Nanobody substitutions against cysteine dioxygenase

Target, cysteine dioxygenase from Pseudomonadota (possibly a single domain): MSRLTNLADRLLRWLLPRVAGKRKPDLTIGPLADPYLCRWYVLPRNRLFNVYLHQFWRSDDDRALHDHPWWSLSWCLRGTMVEHTIAPGGIHRRQRVRAGDVRLRTARAAHRLEVEHGAAPVYTLFITGPRLRAWGFHCPAAGWVPWQRFVAGTDDASRGLIGPGCGDEPVPDDPSNDWRKFSRKLTPWKERDHA

Starting binder, a 124-residue nanobody: QVQLQESGGGLVQAGGSLRLSCAASGRTDFLPAMGWFRQAPGKEREFVAAVRRIGKNTYYADSVKGRFTISRDNAKNTVFLQMNSLKPEDTAVYYCAGGFLGEYPTEEKEYFYWGKGTQVTVSS

Structure prediction before any mutation:
């Protein structure tokens, strides 16, 4: 086991009772009965940088890659996720993120996180810089869509659910066959073609 | 702080049933799972069962599968272990535990909070 993996485990065992054990999450995204993410502020929130303890219960429900309003550093403390990205040339990459792994991302870096059913929860220490831009989703045909127009609503529960999504773009039958599979809409093809 | 208190232990004849309860005082909403371990005299503590806080996933040791059922009442902050078809080999102190339920739900080190235990004795 690497030194970074050992340090991650020790940090989580130290942090969890002292932060999460003393107070409710500062933010819960997703329905209360089936949350996507619980977040605790490790330090008081501020305009320069923030440090969060994240507990992921589900994959990102979006069918498109998303970006962020800030740069971020993510240190996986426990568990395993798959990060989906699009490399130059439109190449879909899948990269496993394991306990001990560190990922630094620019604000414009688009990704989607997958947590396998039964593997939850995954814990990360998440550090962000200042908020410097709007964020949203990268649709294959429509391009960048602000998050407000993609999700079902702006409240915490609805932010984790797809609403209008990428609009009229086709939804592949088998998401494993097309790099655009991350743009799948909630609206069935039947409603758009034969309604 | 989280404190766990077991109840429902006692003496029962082989083939009988018992229901253990574990009441938590304090918040348990940040713990992914709660479960039960047991320790027979002269033996190391072993995993019995666990249940996730979110979803309905349950986990059982092979030695109790089919006979024991773990359940959770989130409103009452309580976890139950229904033990049926009890055998003398089930005699042990039973401990309630709460903690991480990542890749290794059967490992003792994945559990952070522990109760004081309740004795279950199964006579021949």
């Amino acid at each position: 086991m690497s030194r970074l993996t050992n340090l991650a485990d020790r940090l989580l065992r130290w942090l969890l009772p002292r932060v999460a054990g003393k107070r409710k999450p500062d933010l819960t995204i997703g329905p209360l009965a089936d949350p996507y993410l619980c977040r605790w502020y490790v330090l008081p929130r501020n305009r320069l940088f923030n440090v969060y303890l994240h507990q992921f219960w589900r994959s990102d429900d979006d069918r498109a890659l998303h970006d962020h309003p800030w740069w971020s550093l993510s240190w996986c403390l426990r568990g395993t996720m798959v990060e989906h990205t699009i490399a130059p040339g439109g190449i879909h990459r899948r990269q496993r993120v394991r306990a001990g792994d560190v990922r630094l991302r620019t604000a414009r870096a688009a990704h989607r996180l997958e947590v396998e059913h039964g593997a939850a929860p995954v814990y990360t220490l998440f550090i962000t810089g200042p908020r410097l831009r709007a964020w949203g989703f990268h649709c294959p045909a429509a391009g960048w869509v602000p998050w407000q127009r993609f999700v079902a609503g702006t409240d915490d529960a609805s932010r984790g659910l797809i609403g209008p999504g990428c609009g009229d773009e086709p939804v592949p039958d088998d998401p494993s066959n097309d790099w655009r599979k991350f743009s799948r809409k909630l609206t069935p093809w039947k409603e758009r073609d034969h309604a | 702080q989280v404190q766990l208190q077991e109840s429902g232990g006692g003496l029962v004849q082989a083939g009988g049933s018992l229901r253990l309860s574990c009441a938590a005082s304090g918040r348990t909403d940040f713990l992914p799972a709660m479960g039960w371990f047991r320790q027979a005299p002269g033996k190391e503590r072993e995993f019995v069962a666990a249940v996730r806080r979110i979803g309905k996933n349950t986990y059982y040791a092979d030695s109790v599968k089919g006979r024991f059922t773990i359940s959770r009442d989130n409103a009452k902050n309580t976890v139950f272990l229904q033990m049926n078809s009890l055998k003398p080999e089930d005699t042990a102190v039973y401990y309630c535990a709460g903690g991480f339920l990542g890749e290794y739900p059967t490992e003792e080190k994945e559990y952070f909070y522990w109760g004081k235990g309740t004795q279950v004795t199964v006579s021949s």

The target site comprised a helical stretch from Leu12 to Lys22, strand residues including Trp40, Arg78 and Tyr123, and loops bearing Arg23, Trp57 and Pro121. The nanobody approached it with all three binding loops, CDR1 to CDR3. Numbering is sequential along each chain, with no antibody scheme applied.

All structures and outcomes here were computed, not measured. Each mutant was made from the incumbent, the best binder up to that point, and compared with it.

1. Phe30Ser removed a CDR1 ring that lay against target Leu16, Ala20, Gly21 and Trp40, at a position whose backbone hydrogen-bonded to Gln55. The prediction was that, should this substitution be made, recognition of the target would deteriorate. Serine kept only the Trp40 contact, and probably gave up the ring's packing without supplying anything in its place.

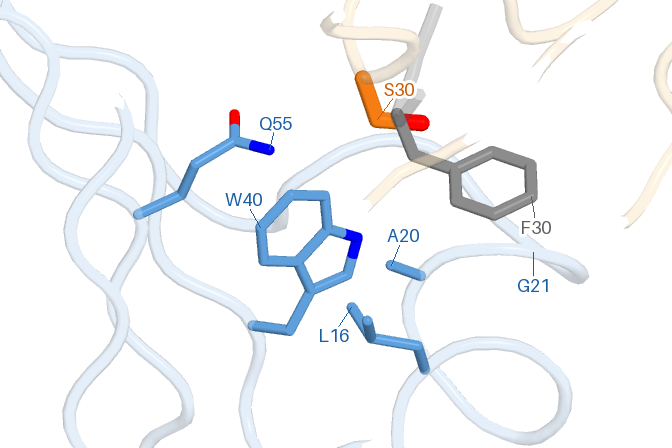
Phe30Ser beside target Leu16, Ala20, Trp40 and Gln55, with the old side chain gray, the new one orange and target residues blue. Each close-up shows one of several predicted models, with close polar atoms joined by dashes; only those that persist from model to model count as bonds in the text.

2. Leu101Phe changed a CDR3 residue that only grazed target Pro121. In its presence, predicted binding appeared enhanced, and the mutant became the incumbent. The ring settled among target Leu12, Arg13, Leu16, Arg78 and Tyr123, where it likely suited a hollow lined by hydrophobic groups and arginine stems. Elsewhere, binder Phe100 gained contact with target Ala20, while binder Phe30 left Leu16 and Gly21.

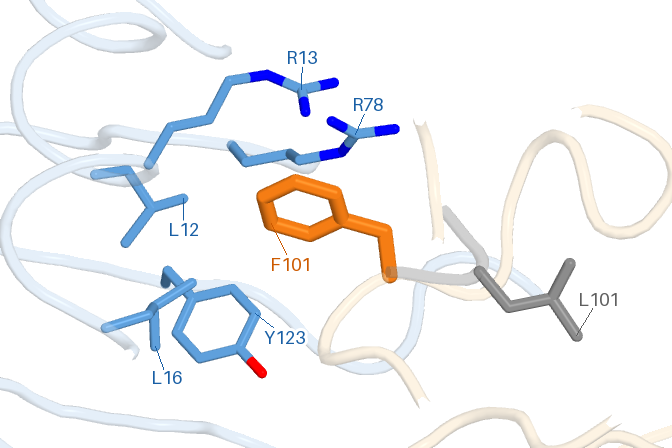
Leu101Phe with target Leu12, Arg13, Leu16, Arg78 and Tyr123.

3. Arg52Leu/Ile54Val/Lys56Gly/Phe101Leu took that ring out again and altered CDR2, where Ile54 touched target Trp57 and the other two residues had no stable partner. This variant probably bound far less strongly, by prediction, and was dropped. It could not be placed reliably on the target. Leucine at 101 had allowed a placement before, so the CDR2 changes may have contributed.

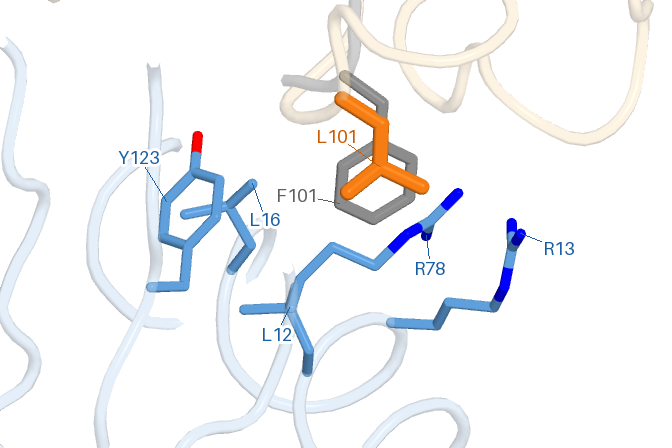
Phe101Leu with target Leu12, Arg13, Leu16, Arg78 and Tyr123.

4. Glu103Tyr replaced a CDR3 acid that formed a salt bridge with target Arg78. It greatly weakened predicted binding and was not kept. No dependable complex emerged, perhaps because a bulky neutral ring fitted poorly where an acid had met the arginine.

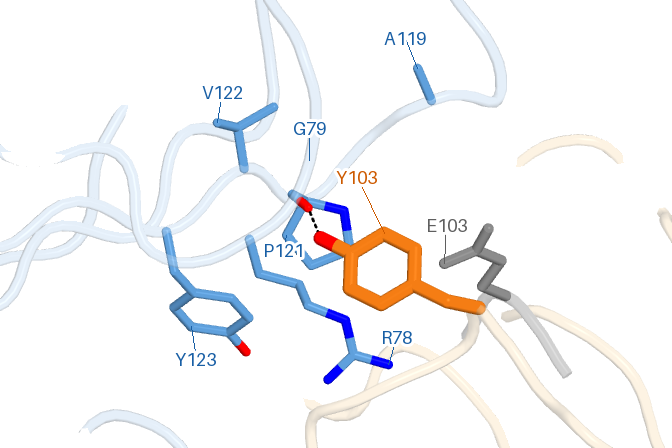
Glu103Tyr near target Arg78, Pro121 and Tyr123.

5. Arg27Tyr/Leu31Thr/Ile54Ser/Tyr113Trp spanned all three loops. Arg27 had rested on target Arg23 and Ile54 on Trp57, while Tyr113 brushed Pro17 and Gly21 and Leu31 had no lasting contact. Benchmarked against the incumbent, the mutant ranked lower for predicted binding and was set aside. Trp113 lay against target Gly21, but none of the other new residues engaged steadily. The losses at 27 and 54 plausibly outweighed that gain.

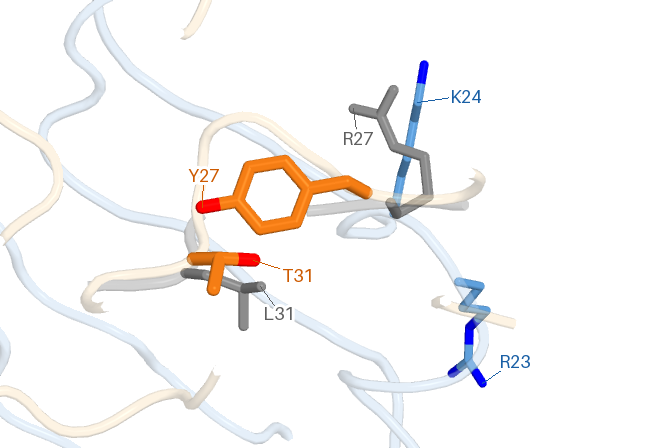
Arg27Tyr and Leu31Thr with target Arg23 and Lys24.

6. Phe101Trp enlarged the ring held among target Leu12, Arg13, Leu16, Arg78 and Tyr123. Compared with the incumbent, it ranked far lower for computed binding and was discarded. There was no trustworthy complex to inspect, but tryptophan was presumably too large for the hollow.

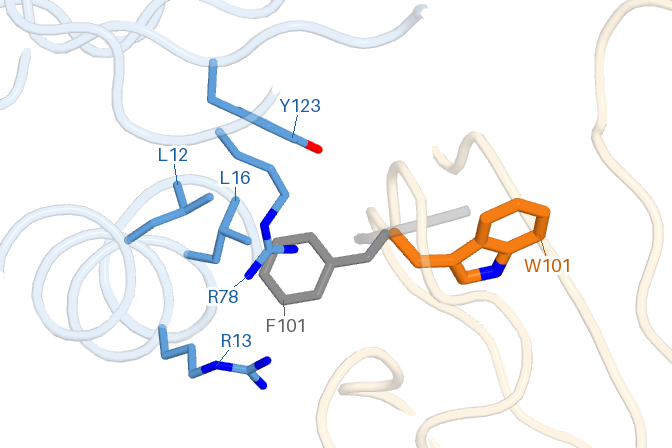
Phe101Trp with target Leu12, Arg13, Leu16, Arg78 and Tyr123.

7. Phe30Met/Leu31Val/Phe101Leu/Glu110Tyr altered Phe30, by then against target Pro25, the unengaged Leu31, Phe101 in its hollow, and Glu110, which paired with target Arg13 and Arg78. Were these substitutions made, recognition was expected to deteriorate sharply, so the incumbent stayed. The mutant found no convincing position on the target. Removing both the ring at 101 and the salt bridges was a likely cause, though the effects could not be separated.

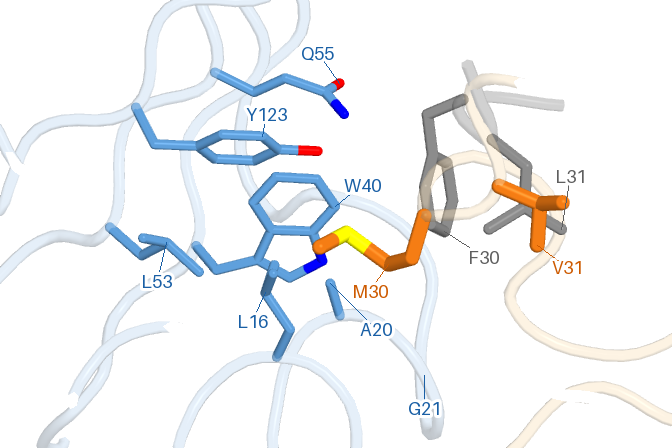
Phe30Met and Leu31Val, laid onto the earlier design's pose, near target Leu16, Ala20, Trp40 and Gln55.

8. Ile54Phe/Phe112Leu changed the CDR2 contact with target Trp57 and a CDR3 contact with target Arg13 and Pro17. With both present, modelled binding appeared diminished, and neither was kept. Phe54 reached target Ala33 and Pro35 as well as Trp57, but Leu112 only skimmed its partners, and binder Phe100 lost Ala20. Looser packing along the helical stretch may have cost more than CDR2 gained.

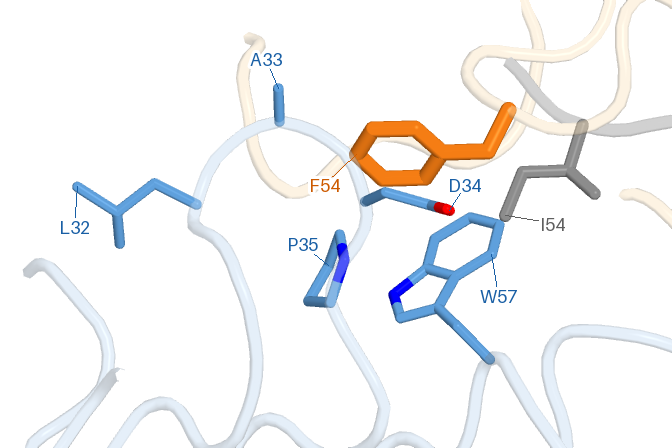
Ile54Phe with target Ala33, Pro35 and Trp57.

9. Pro32Val replaced a CDR1 residue lying against target Trp57 and Pro121. The computed verdict was an improved binder, and it became the incumbent. Valine kept the same partners, and binder Phe30 picked up target Lys24. These contacts did not clearly explain the gain, although freeing the backbone from proline's ring may have helped the loop settle.

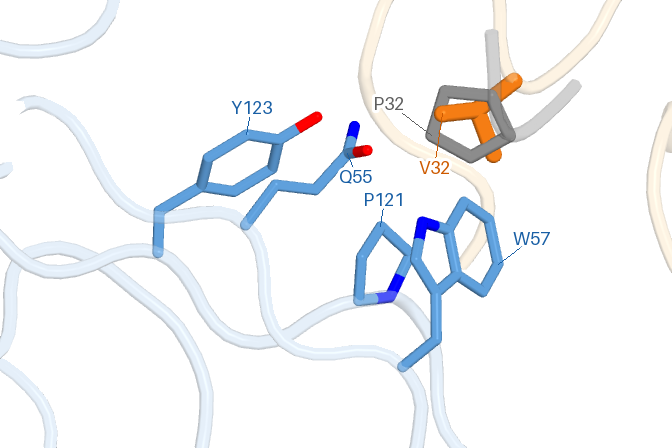
Pro32Val with target Gln55, Trp57, Pro121 and Tyr123.

10. Ile54Arg/Phe100Tyr changed Ile54, still on target Trp57, and CDR3 Phe100, which covered target Leu16, Ala20 and Gly21 and hydrogen-bonded through its backbone to Tyr123. The variant probably bound more strongly, as modelled, and both substitutions were carried forward. Arg54 retained Trp57 and added a salt bridge to target Asp34 and a hydrogen bond to the Pro35 backbone, despite the like charge of target Arg58 nearby. Tyr100 kept most of the old contacts and hydrogen-bonded to the Gly21 backbone. Either residue could have helped by adding polar bonds while preserving packing.

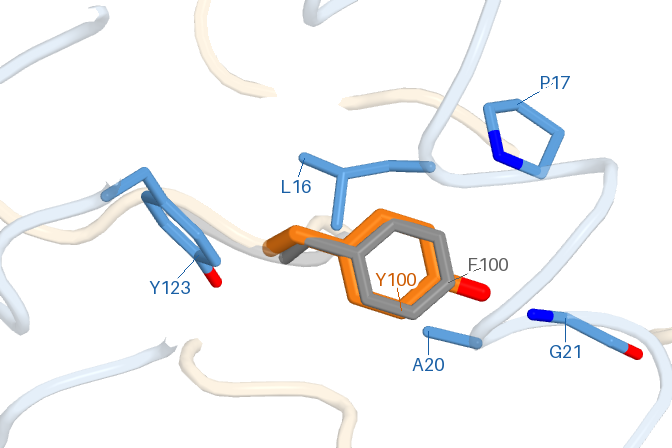
Phe100Tyr with target Leu16, Ala20, Gly21 and Tyr123.

11. Gly55Ser/Tyr100Trp/Phe101Leu/Tyr113Lys exchanged the adjacent rings on target Leu16, along with Gly55, lightly touching target Ala119, and Tyr113, lightly touching Pro17 and Gly21. The set greatly weakened predicted binding and was dropped. Trp100 lacked the Gly21 hydrogen bond, Ser55 lost contact, and Lys113 merely grazed Gly21. Leu101 kept the ring's neighbours but may have filled the space less well. Binder Lys109 also came close to target Arg13, a possible source of repulsion.

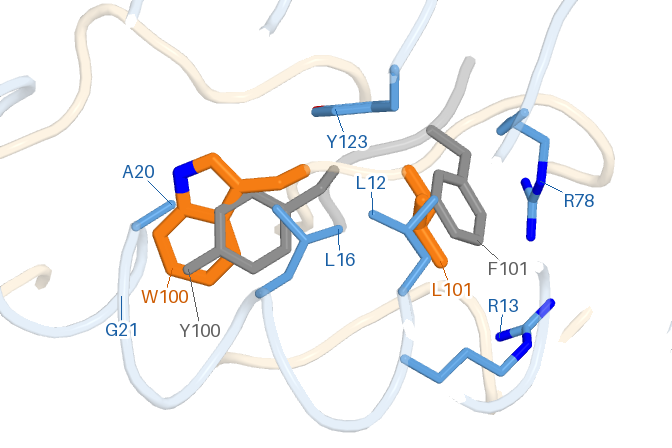
Phe101Leu and Tyr100Trp with target Leu12, Leu16, Gly21, Arg78 and Tyr123.

12. Glu103Asp shortened the acid that touched target Ala120 and paired with Arg78. Benchmarked against the incumbent, it ranked about equally for predicted binding, so glutamate stayed. Aspartate held the salt bridge but lost the packing, which suggested that the extra length mattered little.

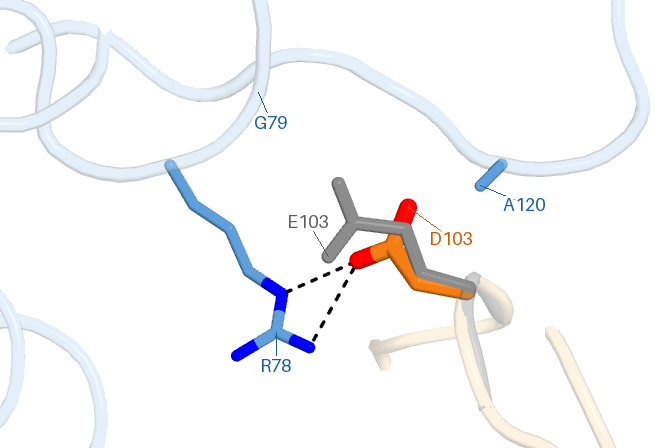
Glu103Asp with target Arg78, Gly79 and Ala120.

13. Val32Ala trimmed the side chain against target Trp57 and Pro121. Should it be made, recognition was expected to continue essentially unaltered, and valine was retained. Alanine touched both partners, while binder Arg54 lost its bond to target Pro35 and binder Phe30 gained one to Gln55. The tie fitted the idea that replacing proline mattered more than valine's bulk.

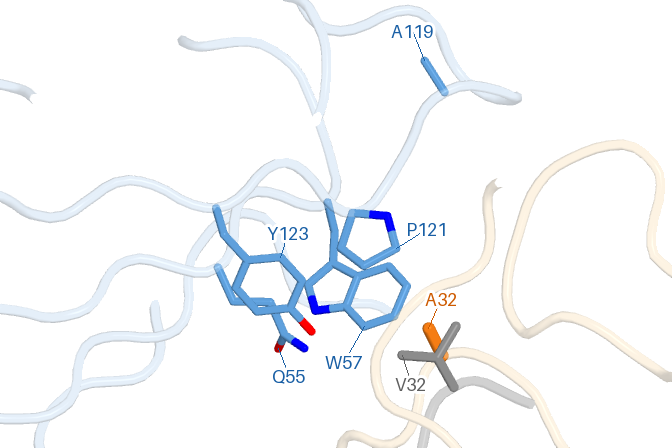
Val32Ala with target Gln55, Trp57 and Pro121.

14. Tyr100Glu/Glu103Tyr/Tyr104Trp/Tyr113Ile reworked CDR3. Tyr100 had engaged target Leu16, Ala20, Gly21 and Tyr123, and Glu103 had engaged Arg78 and Ala120. Tyr104 just reached Arg78, as Tyr113 did Pro17 and Gly21. In the presence of these substitutions, computed binding appeared greatly diminished, and none was kept. No reliable complex formed. Putting a charge on a hydrophobic patch may have hurt, but Glu103Tyr alone had already caused a large predicted loss.

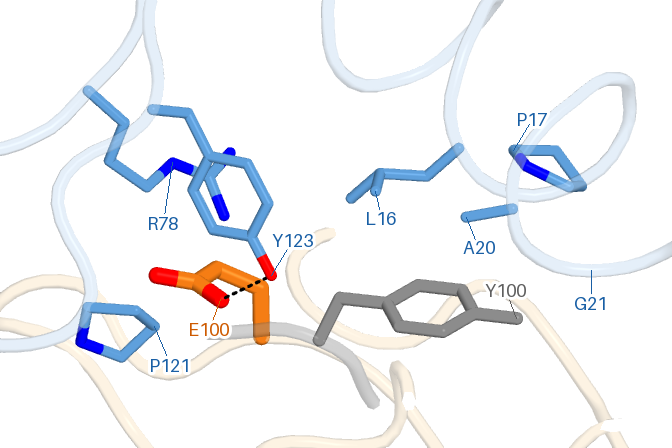
Tyr100Glu with target Leu16, Ala20, Gly21 and Tyr123.

15. Phe30Asn/Met34Ile/Pro105Leu/Thr106Glu replaced Phe30, now against target Pro25, Cys38 and Trp40, and three residues without persistent target contacts. The predicted verdict was an improved binder, and all four were adopted. Asn30 hydrogen-bonded to the backbones of target Ala20 and Arg23, while the other three stayed unengaged. Binder Glu110 regained a salt bridge with target Arg13, and binder Glu103 lost its bridge to Arg78. The amide's bonds were a plausible reason for the gain, though indirect effects of the other substitutions could not be excluded.

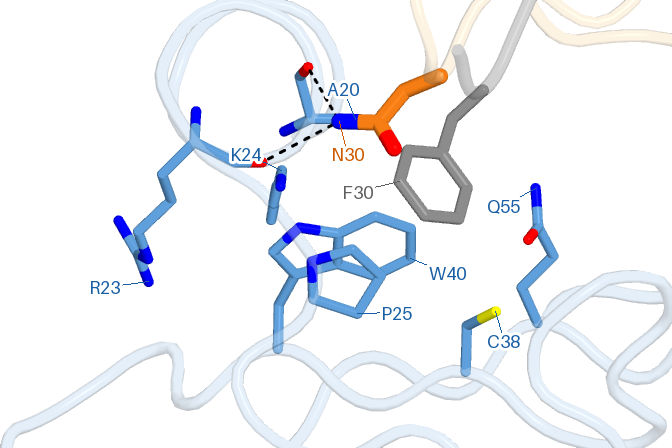
Phe30Asn with target Ala20, Arg23, Pro25, Cys38 and Trp40.

The best design overall was Phe30Asn/Pro32Val/Met34Ile/Ile54Arg/Phe100Tyr/Leu101Phe/Pro105Leu/Thr106Glu. Its predicted binding was far better than that of the starting nanobody, and its interface was modelled with confidence.

Final sequence: QVQLQESGGGLVQAGGSLRLSCAASGRTDNLVAIGWFRQAPGKEREFVAAVRRRGKNTYYADSVKGRFTISRDNAKNTVFLQMNSLKPEDTAVYYCAGGYFGEYLEEEKEYFYWGKGTQVTVSS

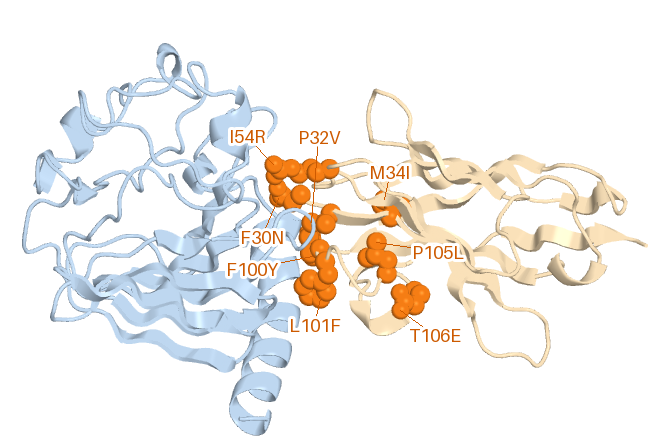
The final complex, with the target pale blue, the binder pale orange and side chains that differ from the start as orange spheres.

The predictions favored aromatic CDR3 residues along the target's helical stretch. Phenylalanine at binder position 101 was the clearest case, outperforming both leucine and tryptophan. Tyr100 and Phe112 extended that packing, though they were varied only in combinations. In CDR1, valine or alanine at 32 was preferred to proline. Favored combinations also supplied polar groups with specific partners: Asn30 for the target backbone at Ala20 and Arg23, and Arg54 for target Asp34. Binder Arg27 lay along target Gly21 to Lys24, Arg52 bonded to the target backbone at Gly118 and Ala120, and Glu110 paired with target Arg13 and Arg78. Either acid served at 103.

The predictions argued against resizing the side chain at 101, and against tyrosine at 103 or serine at 30. Less certainly, because other substitutions came with them, they also disfavored losing the rings at 100 and 112 or the charge at 110.